# Designing a minibinder for a ParE-like toxin domain

The target is a bacterial type II toxin-antitoxin system ParE-like toxin domain-containing protein.

Target sequence: MRLLETAKFQRLRKRLKDRQEHDALKEAVLRILEDPSAGKKLKGEFKDLLSYRFQVRGRARRLIYKRDGDTITLLSFGPRQGVYK

Starting binder: MKEAEKMFKKLEKKKDSDYQILRRFVLRVRRKIKKMKLSKKEKIRIVKRKIRLLKNLKRMAQSKGKNVSSWFSPEAISEFEKVLKVLLKEVQ

Predicted structure:
Amino acid sequence: MRLLETAKFQRLRKRLKDRQEHDALKEAVLRILEDPSAGKKLKGEFKDLLSYRFQVRGRARRLIYKRDGDTITLLSFGPRQGVYK
Amino acid sequence: MKEAEKMFKKLEKKKDSDYQILRRFVLRVRRKIKKMKLSKKEKIRIVKRKIRLLKNLKRMAQSKGKNVSSWFSPEAISEFEKVLKVLLKEVQ
Repeated sequence: MRLLETAKFQRLRKRLKDRQEHDALKEAVLRILEDPSAGKKLKGEFKDLLSYRFQVRGRARRLIYKRDGDTITLLSFGPRQGVYK
Repeated sequence: MKEAEKMFKKLEKKKDSDYQILRRFVLRVRRKIKKMKLSKKEKIRIVKRKIRLLKNLKRMAQSKGKNVSSWFSPEAISEFEKVLKVLLKEVQ
């Protein structure tokens, strides 16, 4: 199993200032490593992507990733609106 | 399971968020092998897979590549890896 991050994902991760956001993201990444099928398959133009839902202080967040064989690639995260850009 | 539980209890006292997150991960592993009617072989396979997951996380934290990642402290990962290795011996 390999875990990759896109340049976009790394940029978003570096911009996080809030400790609780960091910790929630870390738990979400761990959860998809435990079960790569945990995310919901997206439809339409994003049909090859998966979305894992998590929360930060009760507010919904998404972790967007894809699976290619034994590789998981982290693409984006954040609030539902705009997370796919 | 006695030895793994004793080690786990010591780690429960640490308040660092990496330790708290990894503690929950190990709890999920323990629940999985207890809750399901699994054969000895299946329990071994599950625990070995989770040990491999922790080893991969540690490698990624130390990697110098295109997609550099530092998710958890190597010290925390190693402590819970030890707990899972003892658990593996106990299910065999």

All structures and shifts in binding described here are computed predictions, not measurements.

## Along the target's helical face

Would L53->H be expected to compromise the binder's hold on the target?

Prediction: Yes, the hold likely weakens. L53, in the binder's third helix, packs against target L33 and E34. Histidine reaches both, but its polar ring is probably a poorer partner for L33.

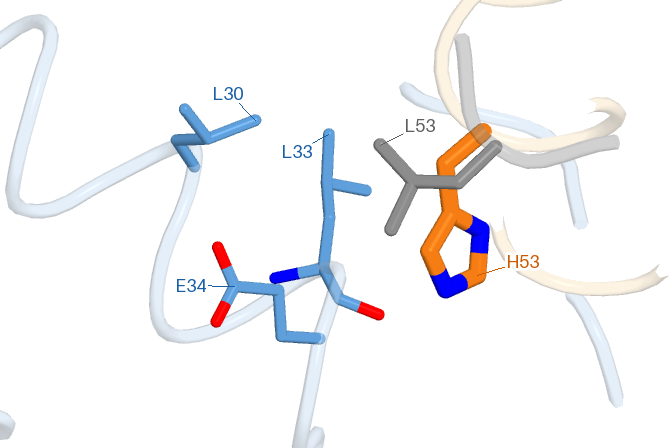
L53->H beside target L30, L33 and E34, with the old side chain gray, the new one orange and target residues blue. Dashes in these pictures mark polar contacts in a single prediction; the discussion ignores those that don't recur across predictions.

Is the F25->Y mutant predicted to improve on the parent sequence?

Prediction: No, it is a step backward. F25, in the binder's second helix, rests on target L30 and E34, as does tyrosine. The added hydroxyl may be costly to bury there, though the contacts alone do not explain the loss.

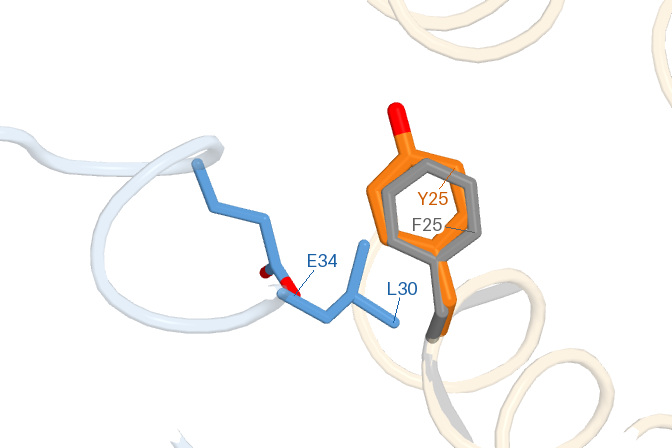
F25->Y with target L30 and E34.

Will D18->Y let the modelled binder engage the target more strongly?

Prediction: No, far less strongly. D18, in the binder's second helix, forms a salt bridge with target K26. Uncharged tyrosine finds no lasting partner, and binder W71 also loses its backbone hydrogen bond to K26, suggesting that the damage spreads.

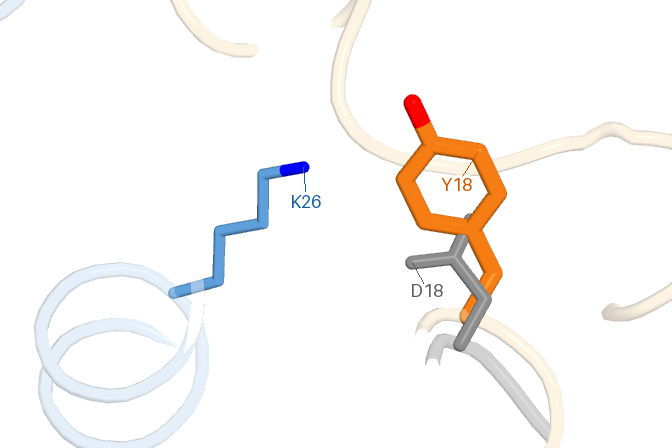
D18->Y with target K26.

Does the F72->E mutant gain or lose predicted affinity relative to the parent sequence?

Prediction: It loses a great deal. F72, in a binder loop, lies against target K26 and L30. Glutamate could in principle pair with the lysine, but it makes no stable contact, so the nonpolar surface seems to be what counts.

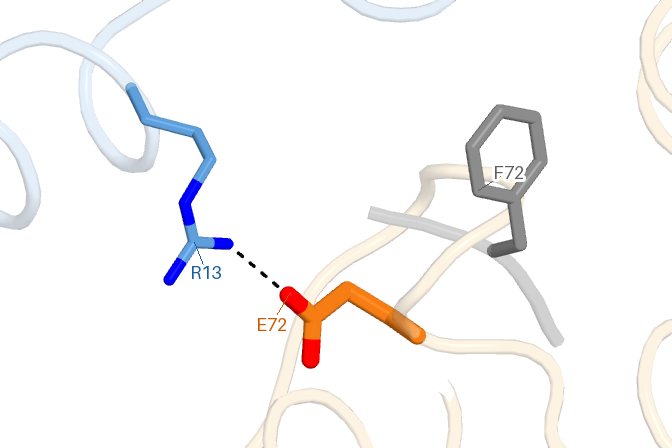
F72->E with target R13, the old binder overlaid on the new pose.

How does R28->I affect computed binding?

Prediction: It erodes binding sharply. From the binder's second helix, R28 forms salt bridges with target E27 and E34 and packs against target R31 despite their like charges. Short, neutral isoleucine keeps none of this, and a new bridge from binder K50 to E34 does not make up the difference.

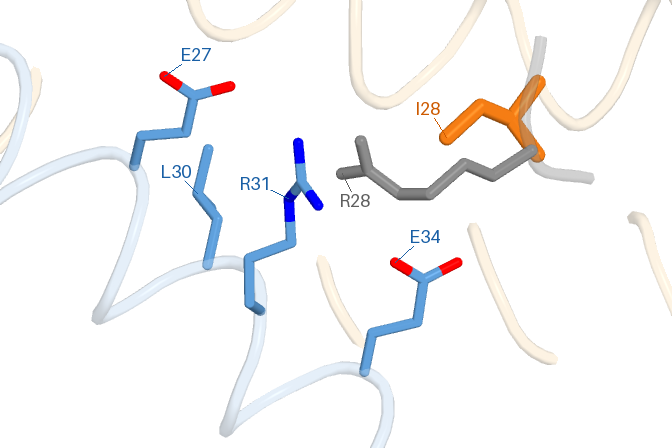
R28->I with target E27, L30, R31 and E34.

## The binder's loop and neighboring helices

Would W71->F be expected to loosen the binder's grip?

Prediction: Unlikely; the grip probably tightens. In the binder's loop, W71 packs against target F9, R13, L25, K26, V29 and L74, with a backbone hydrogen bond to K26. Phenylalanine gives up F9 and L74 but keeps the rest, while binder N56 gains a hydrogen bond to the backbone of target M1. The smaller ring may fit more comfortably. This mutant becomes the parent sequence.

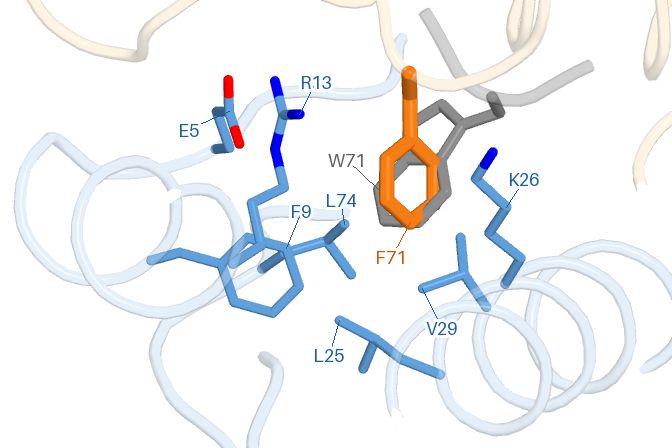
W71->F with target E5, F9, R13, L25, K26, V29 and L74.

Is K50->R a predicted improvement on the parent sequence?

Prediction: No, the two are roughly equal. Lysine and arginine, at this spot in the binder's third helix, each only graze target E34. Swapping positive charges at the rim seems to matter little, and K50 stays.

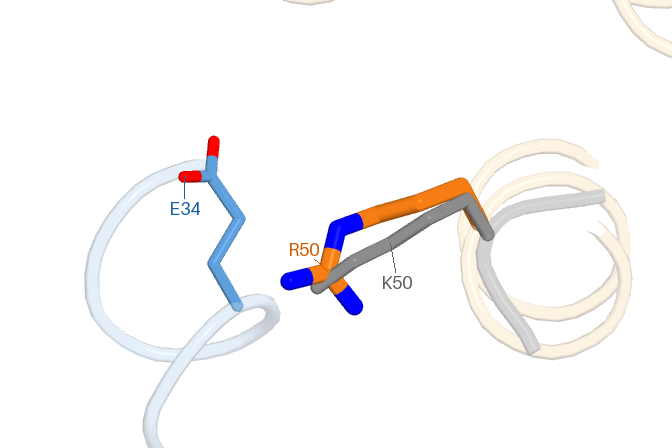
K50->R with target E34.

Will F25->M make the modelled binder engage more strongly?

Prediction: No, less strongly. Methionine keeps phenylalanine's contact with target L30 but loses E34, and the binder shifts position. A flexible chain probably covers this patch less well than a flat ring.

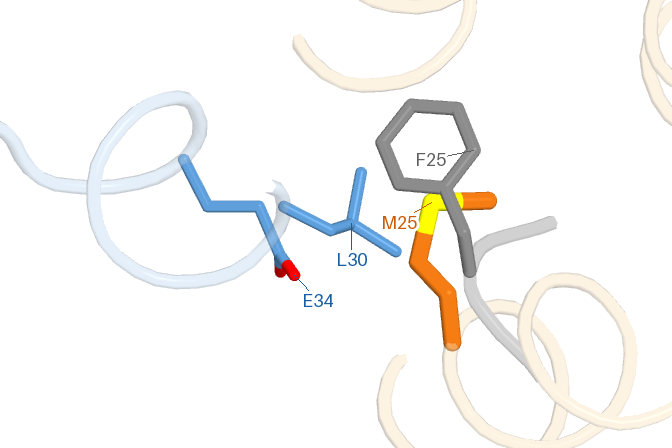
F25->M with target L30 and E34.

Does F25->Y gain or lose predicted affinity now that the parent sequence carries F71?

Prediction: It loses heavily. Where phenylalanine packs against target L30 and E34, tyrosine now only brushes them. Having lost in both backgrounds, it suggests that the site tolerates a hydroxyl poorly.

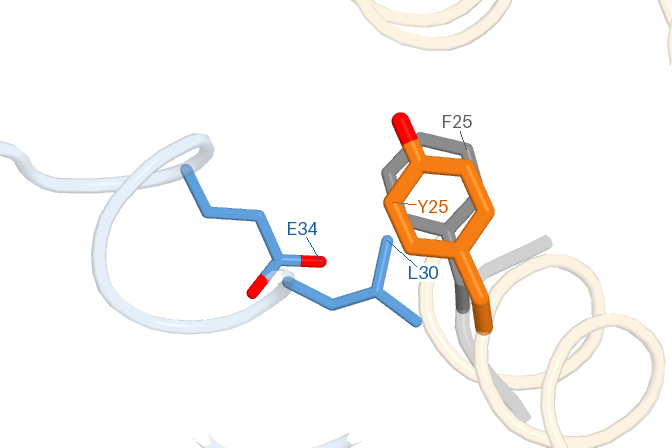
F25->Y in the F71 background, with target L30 and E34.

What does R28->W do to computed binding?

Prediction: It erodes it. Tryptophan forfeits the salt bridges to target E27 and E34 and makes only glancing contact with E34. Binder R49 and K50 pick up interactions with E34, yet as with isoleucine, nonpolar bulk seems a poor substitute for the charge at position 28.

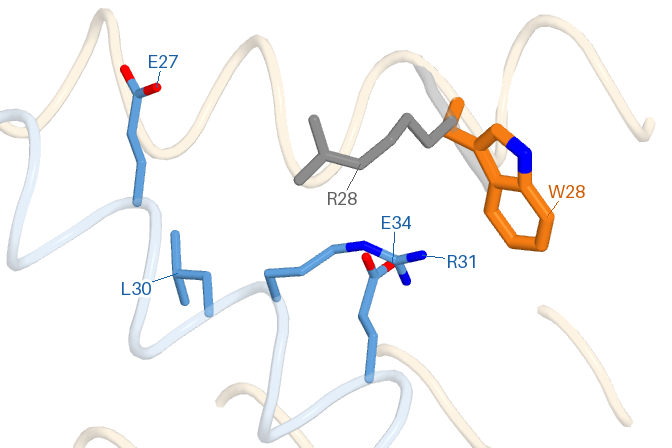
R28->W with target E27, L30, R31 and E34.

Would F72->K likely compromise the hold on the target?

Prediction: Yes, probably. In this parent sequence F72 packs against target K26; lysine settles on nothing, and the pose moves. Since both charges fare worse here, lost packing is a likelier cause than repulsion alone.

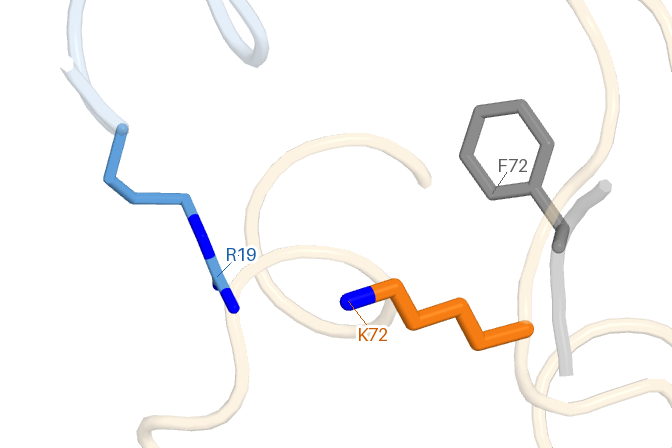
F72->K with target R19, the old binder overlaid on the new pose.

## The target's N-terminus and helical face

Is the N56->Y mutant expected to outdo the parent sequence?

Prediction: No, it comes out about level. N56, in the binder's third helix, touches target M1 and hydrogen-bonds to its backbone. Tyrosine spreads across target M1, R2 and L3 and bonds to the L3 backbone instead. However, the binder shifts and loses packing on target L25, K26 and L33, which may cancel the gain. N56 stays.

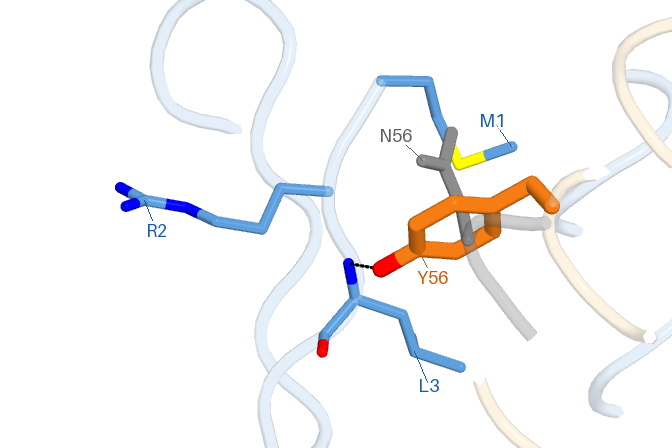
N56->Y with target M1, R2 and L3.

Will R24->Y let the binder engage more strongly in the model?

Prediction: No, much less strongly. R24, in the binder's second helix, makes a salt bridge with target E27, whereas tyrosine holds no consistent contact. This acidic stretch again appears to want a positive partner.

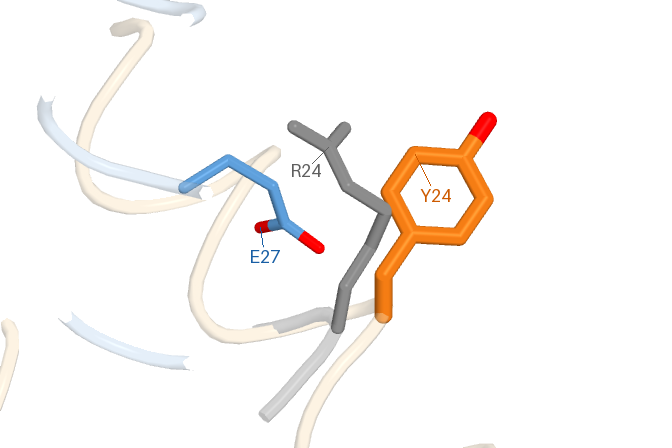
R24->Y with target E27.

Does I21->T gain or lose computed affinity against the parent sequence?

Prediction: It loses substantially. I21, also in the binder's second helix, packs against target D23, K26 and E27. Threonine trades D23 for target L30 as the pose shifts. Even charged residues have nonpolar stems, and isoleucine probably covers them better than the smaller, polar threonine.

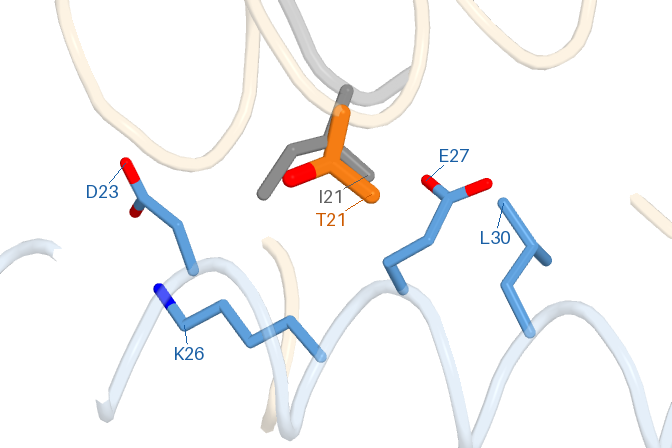
I21->T with target D23, K26, E27 and L30.

How does F71->N alter predicted binding?

Prediction: It leaves binding about as it is. Asparagine drops the ring's packing on target R13, L25, K26 and V29 but keeps the backbone hydrogen bond to K26. The binder shifts, its S69 backbone bonds to target E5, and its F72 regains target L30. These may compensate; in any case, a ring at 71 does not appear essential. The parent sequence keeps F71.

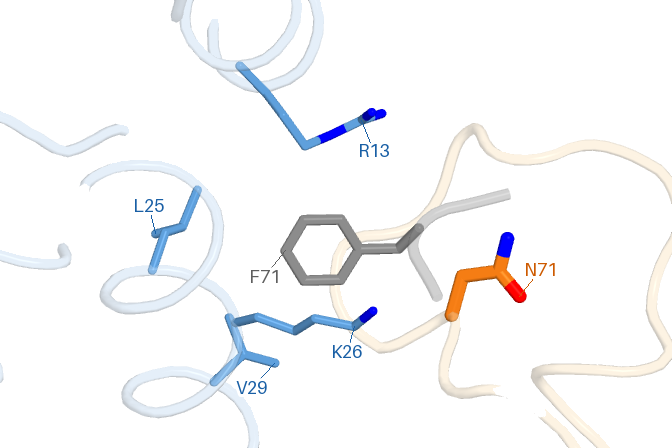
F71->N with target R13, L25, K26 and V29.

Would D18->T be expected to weaken the binder's hold?

Prediction: Yes, it likely does. The salt bridge to target K26 dwindles to a faint touch, and the binder repositions. Small threonine and large tyrosine both lose here, which points to the negative charge as the useful feature.

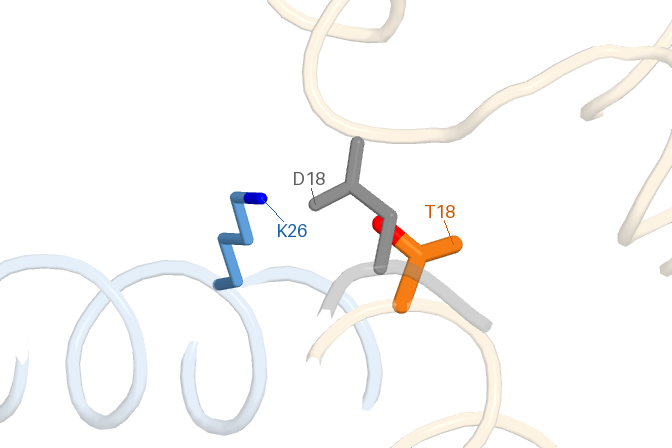
D18->T with target K26.

Is the N56->S mutant predicted to improve on the parent sequence?

Prediction: Yes, it is an improvement. Serine keeps the hydrogen bond to the backbone of target M1 while giving up asparagine's packing on that residue. A shorter side chain may make the bond with less strain, but the contacts do not account for the gain. The change is carried forward.

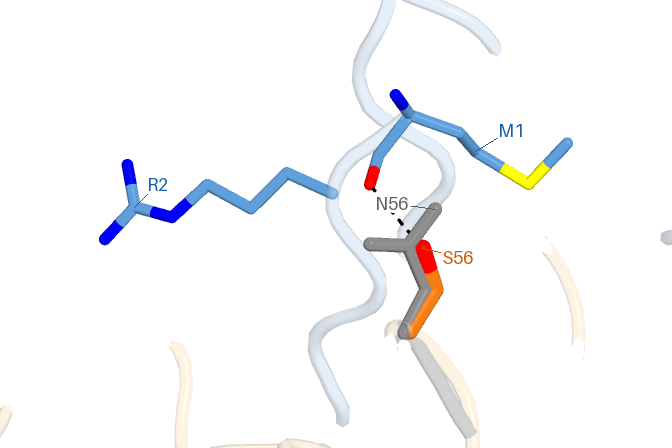
N56->S with target M1 and R2.

## What this target wants

The best design carries W71->F/N56->S. It is predicted to bind far better than the starting binder, and its interface is modelled with confidence.

Final binder: MKEAEKMFKKLEKKKDSDYQILRRFVLRVRRKIKKMKLSKKEKIRIVKRKIRLLKSLKRMAQSKGKNVSSFFSPEAISEFEKVLKVLLKEVQ

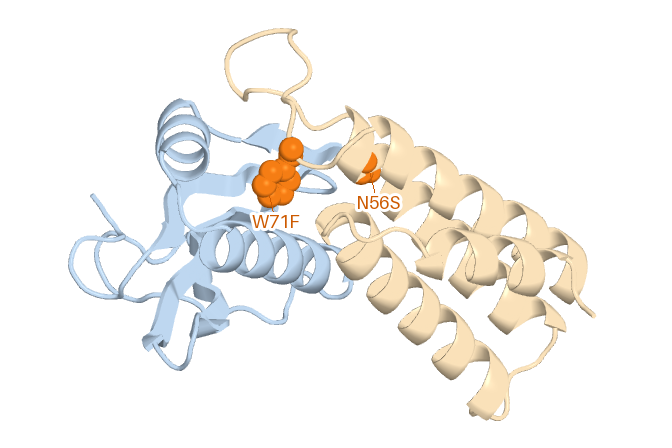
The final complex, with the target pale blue, the binder pale orange and the side chains that differ from the start as orange spheres.

The predictions favor matched charges along the target's helix: an acid at binder position 18 for target K26, and arginine at 28 for target E27 and E34. They also favor keeping binder R24, although its bridge to E27 is not evident in the final model.

Around these, they favor nonpolar packing: binder I21 on target D23 and K26, F25 on L30 and E34, L53 on L33 and E34, and F72 on K26. In the final model, binder A61 and S63 also make backbone hydrogen bonds with the target's N-terminal strand, though no mutant tests them.

Binder positions 56 and 71 are more forgiving. Serine suits 56, while phenylalanine beats tryptophan at 71 and asparagine does about as well. Every residue tried at these positions makes a hydrogen bond involving backbone atoms, and more contacts do not mean better predicted binding.

The predictions argue against neutralizing binder positions 18, 24 or 28, putting polar groups at 21, 25 or 53, replacing the ring at 25 with methionine, or placing either charge at 72.